The target is phage antitermination protein Q from Moraxella caviae.

Target sequence: MHEELIEWGKWARNNPDKLSYKSQWYEMIMRGNVPSKGGSYQITDEHALRIDCAVARLVRYSALLGRVFCLRYLLRLSERDIARDDFVSGAFNKHRRANRADVREALHKAEGFIASCLTQSA

Starting binder: QPTEAYYENGPFYPLPPLSPEDQAEEARLVRATDALFARYQAALRRGDMSAEERERLYDEFREADERNQAFHDRVIEEERQRRRRAAQ

Predicted structure:
């Protein structure tokens, strides 16, 4: 699963106009503000679009989980850097900053949701 | 323009189609959560709100996000039950 999501991220950065979910990250990619250029990917368009549809469902399922997922796989932030994101740092507990463990748990939930979407469509 | 069809539950279909009633409810829940997400994000960036108002926006956003999750968890469980009955 992790390797497929990395490949989806590469595909998405090369094809931002094909994404099912539009967000502020789409504009950052189009302006070249992310380290995304030139990477080859091995995922087919069909498989990438299946994952992209699942990501769009994830974003509708939970805006928090959707943001954490896209920061990890679309913007390629580490778990620690995701925890420092202006939104995410305050999203898990109103009295303390997020830590890497909070982000890891959210990623596991997001990845599980996407895996469930993909197996249900098979 | 490829994005709107995918954004609105395009041709890839990992979950069953929602009834028209459930589609309307999903749209309402998503709009409410997106609005609260935007307000909370702006409050974090500006820093011109009191800590109490910022914490209230956090609570509102998390409650909306949890309602979205609960809605979708219900739809998924209903589909699982349908599949079990169909597999007898």
């Amino acid at each position: 699963m992790h390797e497929e999501l990395i490949e989806w991220g590469k595909w998405a950065r090369n094809n931002p106009d094909k994404l099912s979910y539009k967000s502020q990250w789409y504009e950052m990619i189009m302006r070249g503000n992310v380290p995304s250029k030139g990477g080859s990917y091995q995922i087919t368009d069909e498989h990438a679009l299946r994952i992209d549809c699942a990501v769009a469902r994830l974003v509708r399922y939970s805006a928090l989980l959707g943001r954490v997922f896209c920061l990890r796989y679309l913007l390629r932030l580490s778990e620690r850097d995701i925890a420092r994101d202006d939104f995410v740092s305050g999203a898990f507990n109103k009295h303390r900053r997020a830590n890497r463990a909070d982000v890891r748990e959210a990623l596991h939930k997001a990845e599980g949701f996407i895996a469930s979407c993909l197996t249900q469509s098979a | 323009q490829p994005t709107e069809a995918y954004y609105e539950n395009g041709p890839f279909y990992p979950l069953p189609p929602l009834s028209p009633e459930d589609q309307a409810e999903e749209a309402r829940l998503v709009r409410a959560t997106d609005a609260l997400f935007a307000r909370y994000q702006a409050a974090l960036r500006r820093g011109d709100m009191s800590a109490e108002e910022r914490e209230r926006l956090y609570d509102e956003f998390r409650e909306a996000d949890e309602r979205n999750q609960a809605f979708h968890d219900r739809v998924i469980e209903e589909e699982r039950q349908r599949r079990r009955r169909a597999a007898q």

All structures and binding outcomes here are predictions from a model, and none is measured in an experiment.

Step 1 changes binder phenylalanine 12 to glutamine, in a loop. The starting design, our first reference, has no reliable placement on the target, so Phe12 has no assignable contacts. From what the model says, the mutation likely has little effect on binding. Gln12 finds no lasting partner, and the reference stands.

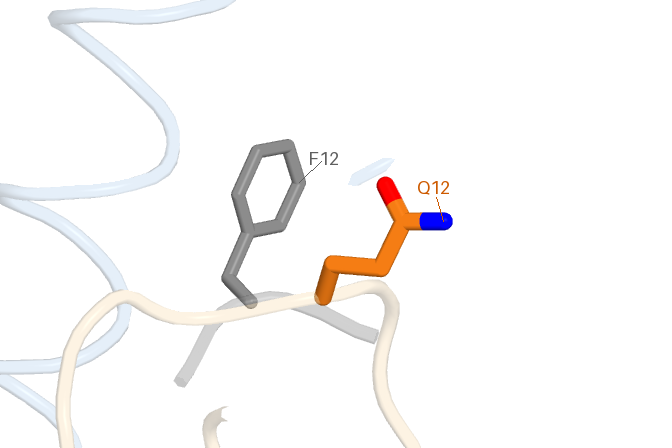
Phenylalanine 12 (gray) to glutamine (orange), with the old binder laid onto the new pose and no target residue (otherwise blue) near enough to draw. The close-ups each come from a single predicted structure, whose polar contacts are dashed; the text goes by what most predictions agree on, which may be fewer bonds.

Step 2 changes binder tyrosine 58 to histidine, in helix 2, where the old contacts are likewise undefined. By the model's reckoning, this variant is a far stronger binder than the reference. His58 hydrogen-bonds to the backbone of target Phe87 and rests against Phe87 and Gly90. The smaller polar ring probably fits closer to that backbone than tyrosine can. His58 is carried forward in the new reference.

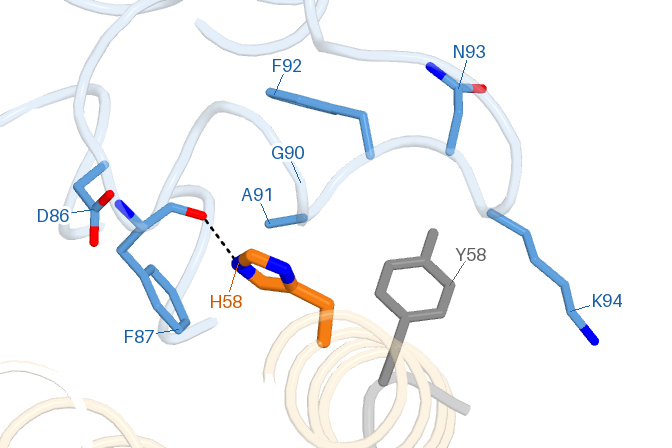
Tyrosine 58 to histidine, with target Asp86, Phe87 and Gly90 through Lys94.

Step 3 changes binder phenylalanine 37 to methionine. In helix 1, Phe37 lies against target Trp25, Met28, Arg67 and Phe87. Predicted effect on affinity: strongly detrimental. Met37 keeps only Trp25 and Phe87, the binder moves, and its His58 and Asn68 lose their backbone hydrogen bonds. A flexible chain seems to fill this patch less well than a broad ring.

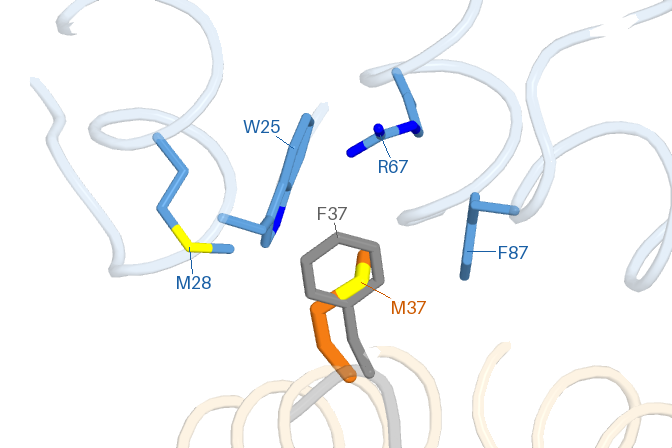
Phenylalanine 37 to methionine, with target Trp25, Met28, Arg67 and Phe87.

Step 4 changes binder glutamate 26 to leucine and phenylalanine 37 to tyrosine, both in helix 1. Glu26 forms a salt bridge with target Arg60, while Phe37 fills the patch just described. The model says the pair likely diminishes binding greatly. In a shifted pose, Leu26 has no stable contact and Tyr37 meets target Trp25 and Ala63. The lost charge or the added hydroxyl could be responsible.

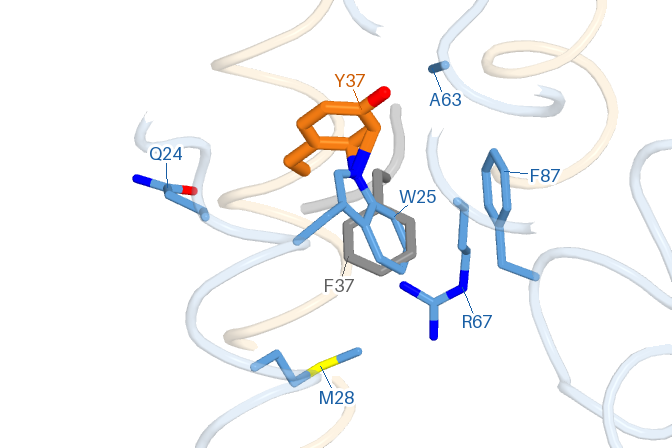
Phenylalanine 37 to tyrosine, with target residues including Trp25, Ala63 and Phe87.

Step 5 changes binder glutamine 41 to glutamate. Gln41, in helix 1, touches target Met28. By the model's reckoning, the variant binds about as well as the reference. The pose moves and Glu41 only grazes target Arg67, so the new charge apparently earns little. Gln41 stays.

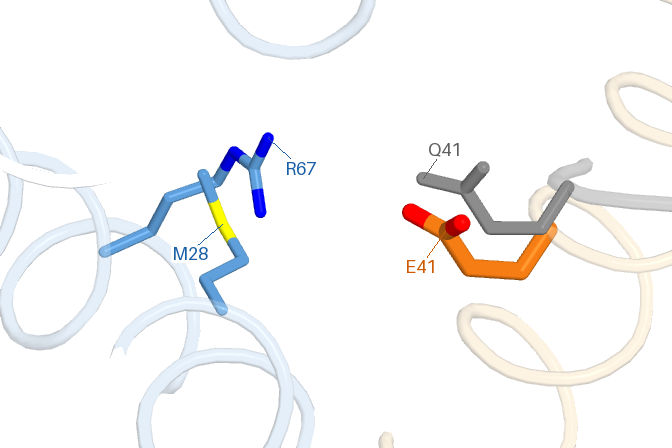
Glutamine 41 to glutamate, with target Met28 and Arg67.

Step 6 changes binder glutamate 8 to tyrosine, at a loop position with no regular partner. Expected effect on affinity: detrimental. Tyr8 reaches target Ser116, but the binder shifts and its His58 loses the hydrogen bond to target Phe87, which may outweigh the gain.

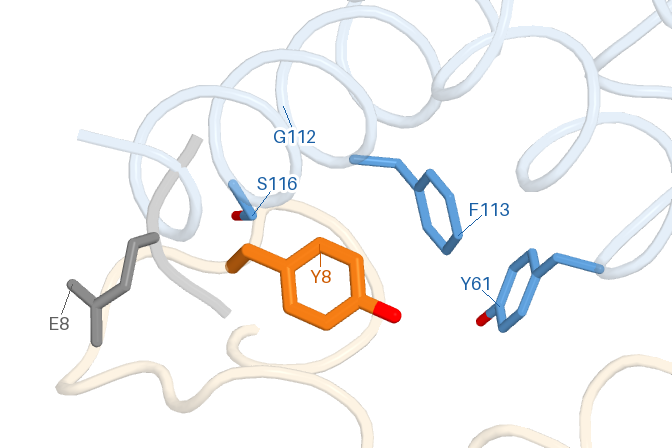
Glutamate 8 to tyrosine, old binder overlaid on the new pose, with target Tyr61, Gly112, Phe113 and Ser116.

Step 7 changes binder arginine 62 to tryptophan and aspartate 65 to serine, in helix 2. Arg62 hydrogen-bonds to the backbone of target Gly90 and lies along Lys94; Asp65 bonds to target Ser62 and the Ala63 backbone. From what the model says, binding likely falls sharply. The variant cannot be placed with confidence, and either mutation could be the cause.

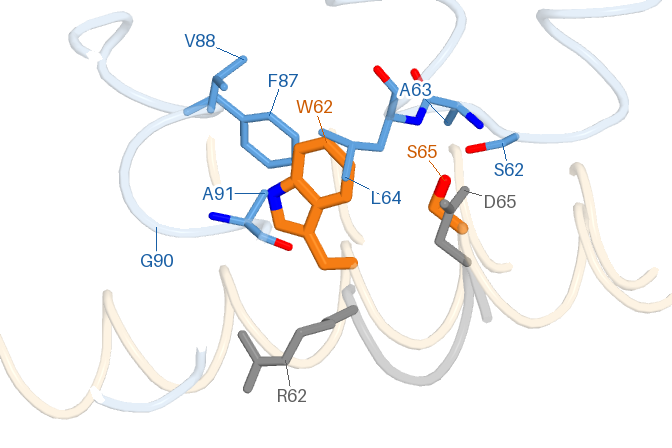
Arginine 62 to tryptophan and aspartate 65 to serine, overlaid on the earlier pose, with target residues including Ser62, Ala63 and Gly90.

Step 8 changes binder aspartate 65 to valine alone, at the contact with target Ser62 and Ala63. The model reckons this variant a much weaker binder than the reference. No dependable pose emerges, plausibly because valine's side chain cannot accept the hydrogen bonds that the carboxylate does.

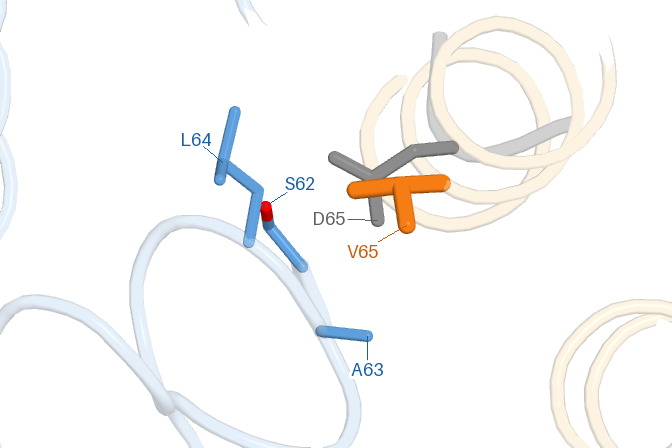
Aspartate 65 to valine, overlaid on the earlier pose, with target Ser62, Ala63 and Leu64.

Step 9 changes binder histidine 72 to asparagine. His72, in helix 2, leans on target Tyr61. Predicted effect on affinity: strongly detrimental. Asn72 still meets Tyr61, though the pose shifts and binder Asp73 stops packing against that ring. These contacts do not explain so large a loss.

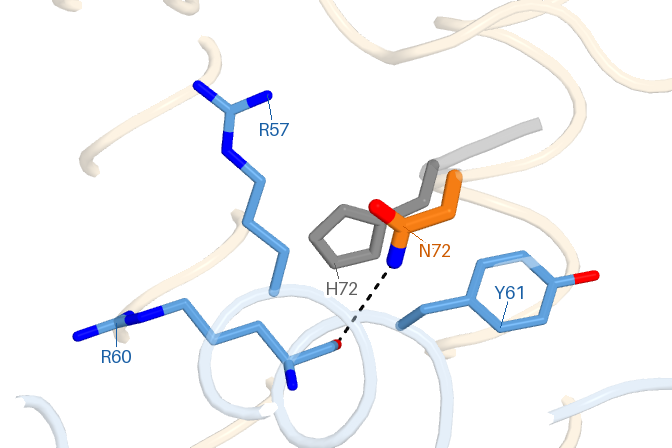
Histidine 72 to asparagine, with target Arg57, Arg60 and Tyr61.

Step 10 changes binder glutamate 26 to glutamine, at the salt bridge with target Arg60. According to the model, the mutation likely weakens binding greatly. Gln26 only brushes Arg60, and binder His58 loses its backbone hydrogen bond. Since glutamine is nearly the same size, the negative charge appears to be what matters.

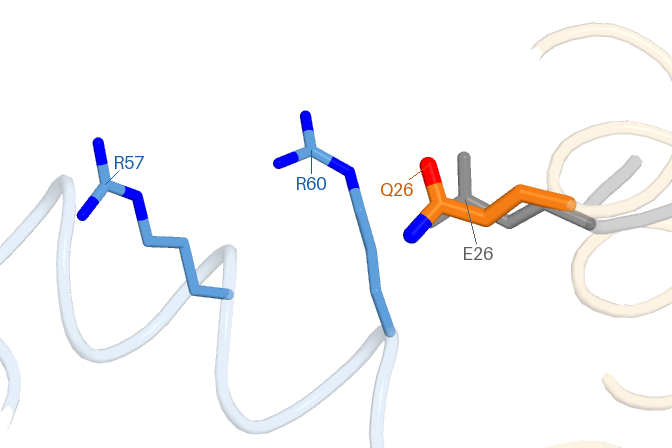
Glutamate 26 to glutamine, with target Arg57 and Arg60.

Step 11 changes binder glutamate 55 to leucine and aspartate 65 to glutamate, in helix 2. Glu55 skims target Lys94, and Asp65 bonds to target Ser62 and Ala63. By the model's reckoning, the variant is far weaker than the reference. Neither new residue holds a contact, and the displaced binder loses hydrogen bonds from its Tyr40 and His58. Glutamate may be too long for position 65, though its effect is not isolated.

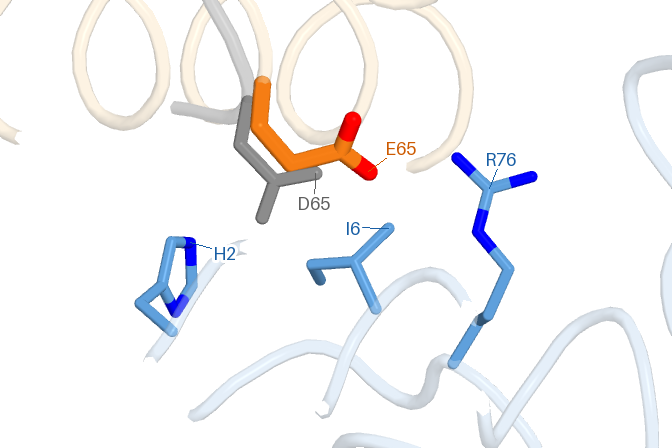
Aspartate 65 to glutamate, old binder overlaid on the new pose, with target His2, Ile6 and Arg76.

Step 12 changes binder arginine 62 to tryptophan alone, where the arginine meets target Gly90 and Lys94. Computed effect on affinity: strongly detrimental. The placement becomes uncertain even with binder Asp65 intact. A rigid, bulky ring probably cannot reproduce arginine's reach to the target backbone.

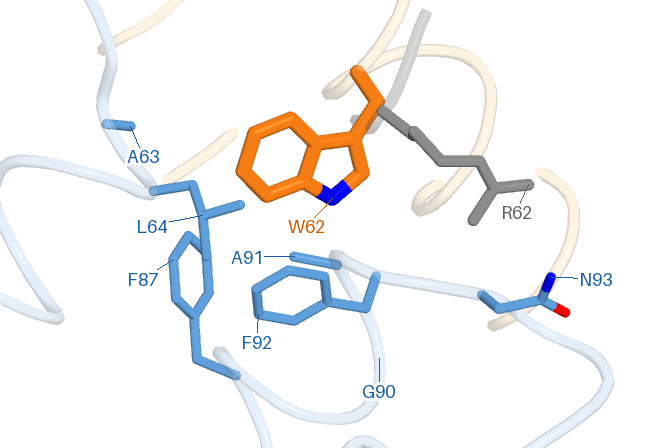
Arginine 62 to tryptophan, with target residues including Phe87 and Gly90 through Asn93.

Step 13 changes binder arginine 54 to leucine and arginine 80 to lysine, in helix 2. Arg54 sits near the like-charged target Arg97, and Arg80 has no consistent partner. From what the model says, the pair likely diminishes binding. Leu54 just reaches target Asp86, Lys80 stays free, and binder Tyr40 loses its bond to the Asp86 backbone. Any relief from repulsion seems too small to compensate.

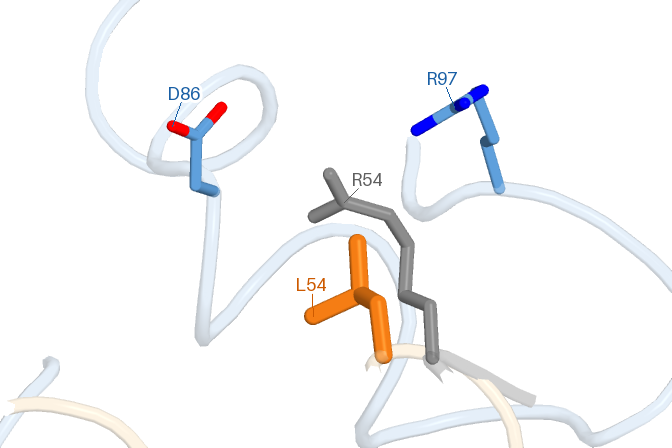
Arginine 54 to leucine, with target Asp86 and Arg97.

Step 14 changes binder arginine 54 to histidine and aspartate 73 to tyrosine. Arg54 neighbors target Arg97, while Asp73, further along helix 2, touches and hydrogen-bonds to target Tyr61. The model rates the variant a much weaker binder than the reference. His54 bonds to the backbone of target Gly90 and meets Lys94, while Tyr73 hardly reaches Tyr61. Binder Tyr40 slides from target Asp86 to Gly90, and binder His58 loses its hydrogen bond. This rearrangement may be the cost, but cannot be assigned to one mutation.

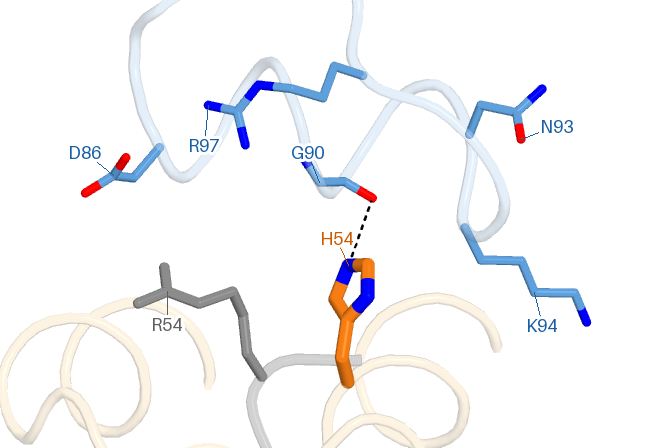
Arginine 54 to histidine, with target Asp86, Gly90, Asn93, Lys94 and Arg97.

Step 15 changes binder glutamate 8 to asparagine and glutamate 26 to tryptophan. Glu8 has no lasting contact, and Glu26 pairs with target Arg60. Expected effect on affinity: strongly detrimental. No convincing pose results. Losing the salt bridge is a likely cause, in line with step 10.

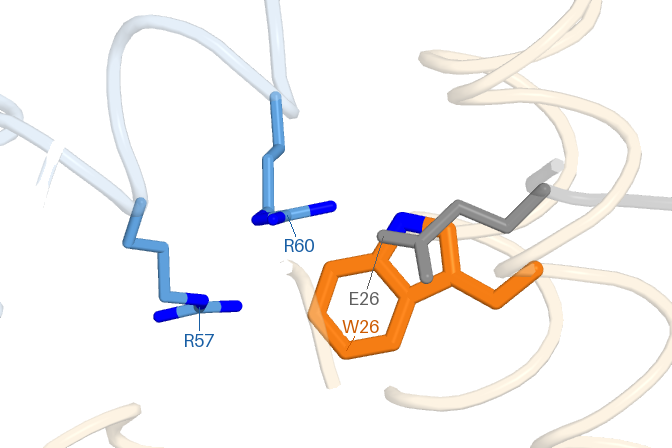
Glutamate 26 to tryptophan, with target Arg57 and Arg60.

Step 16 changes binder glutamate 26 to aspartate and phenylalanine 61 to lysine. Glu26 pairs with target Arg60, and Phe61, in helix 2, nestles against target Ala63, Leu64 and Phe87. The model says binding likely drops steeply. The binder has no trustworthy placement. A charge in that nonpolar patch, a shorter reach toward Arg60, or both could account for this.

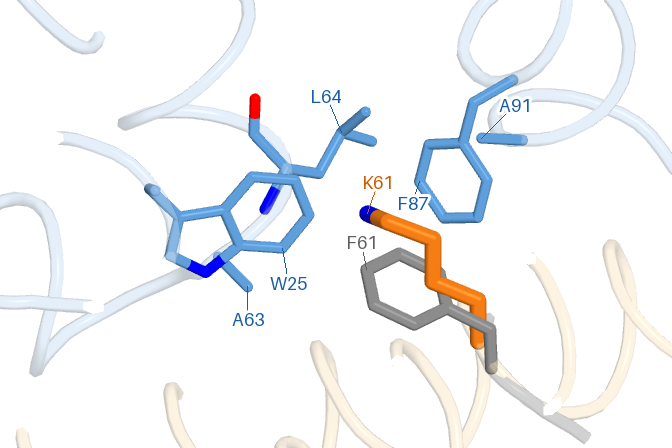
Phenylalanine 61 to lysine, overlaid on the earlier pose, with target residues including Ala63, Leu64 and Phe87.

Step 17 changes binder glutamate 8 to valine and arginine 62 to glutamine. Glu8 is unengaged, whereas Arg62 meets target Gly90 and Lys94. By the model's reckoning, this variant binds far more weakly than the reference. Its pose is unresolved. Glutamine may be too short to replace arginine, though Val8 could contribute.

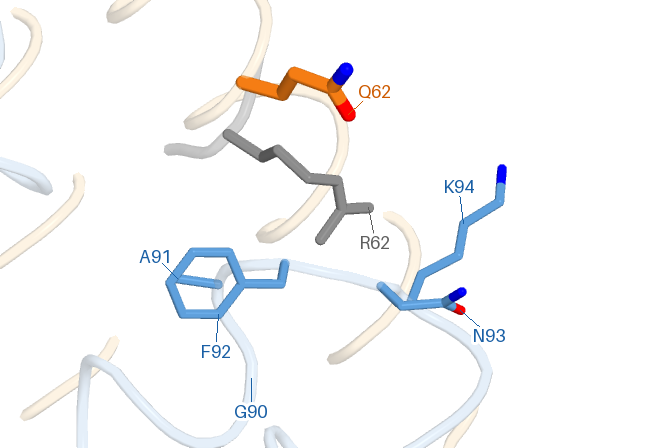
Arginine 62 to glutamine, with target Gly90 through Lys94.

Step 18 changes binder tyrosine 40 to histidine. Tyr40, in helix 1, lies against target Asp86 and Phe87 and hydrogen-bonds to the Asp86 backbone. Predicted effect on affinity: detrimental. The pose shifts and His40 keeps only Phe87, probably because it lacks the length to span both residues.

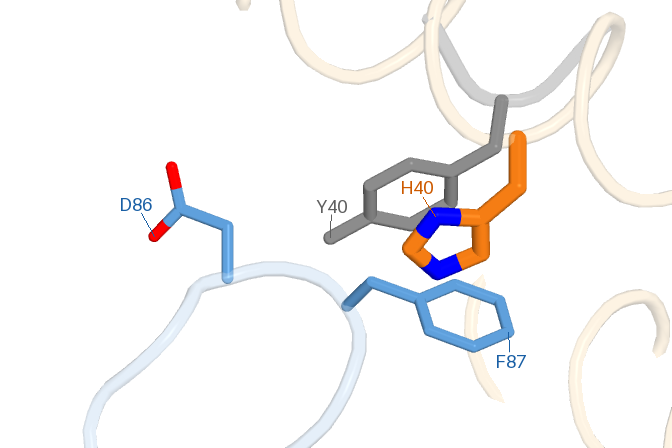
Tyrosine 40 to histidine, with target Asp86 and Phe87.

Step 19 changes binder phenylalanine 12 to tyrosine and aspartate 73 to alanine. Phe12 grazes target Phe113, and Asp73 bonds to target Tyr61. From what the model says, the pair likely enhances binding. In a shifted pose, Tyr12 lies against target Tyr61, Lys109, Gly112 and Phe113, and its backbone hydrogen-bonds to Ser116. Ala73 holds no contact, while binder Leu15 gains target Phe113, Ser116 and Cys117. Removing the aspartate may let the loop settle beside Tyr61, but neither mutation can be credited alone. Both are carried forward.

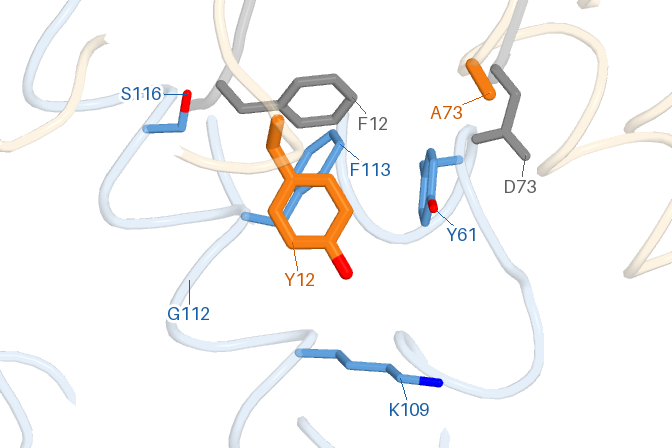
Phenylalanine 12 to tyrosine and aspartate 73 to alanine, old binder overlaid on the new pose, with target Tyr61, Lys109, Gly112, Phe113 and Ser116.

The best design overall carries Tyr12, His58 and Ala73. It has a confidently modelled interface and is predicted to bind far better than the start.

Final binder: QPTEAYYENGPYYPLPPLSPEDQAEEARLVRATDALFARYQAALRRGDMSAEERERLHDEFREADERNQAFHARVIEEERQRRRRAAQ

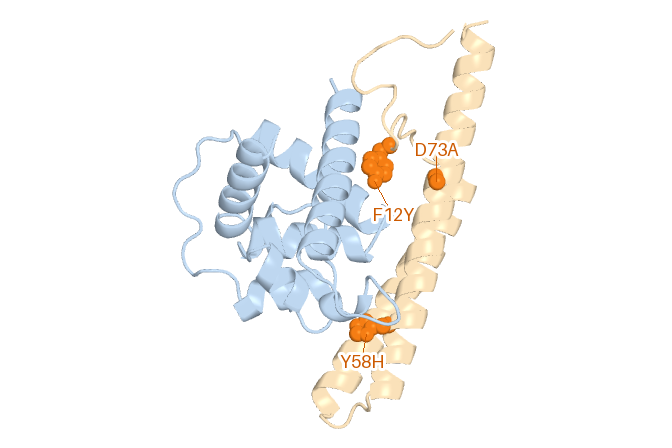
The final complex, with the target pale blue, the binder pale orange and the side chains that differ from the start as orange spheres.

The predictions favor a binder that surrounds target Phe87 with rings: phenylalanines at 37 and 61 for nonpolar packing, a tyrosine at 40 long enough to bond to target Asp86, and a compact histidine at 58 that bonds to the Phe87 backbone. Around these they favor binder Glu26 opposite target Arg60, binder Arg62 reaching the backbone of target Gly90, binder Asp65 bonding to target Ser62 and Ala63, and binder His72 against target Tyr61. Binder Tyr12, together with a small residue at 73, appears to extend the interface by bringing the loop and its Leu15 onto the target helix around Phe113.

The predictions argue against removing the charge at binder position 26, replacing the rings at 37, 40 or 72, and putting a bulky ring at 62 or a nonpolar side chain at 65. Lysine at 61 is also suspect, though seen only in a pair. New contacts are not expected to help binding when they come at the price of the binder's His58 hydrogen bond.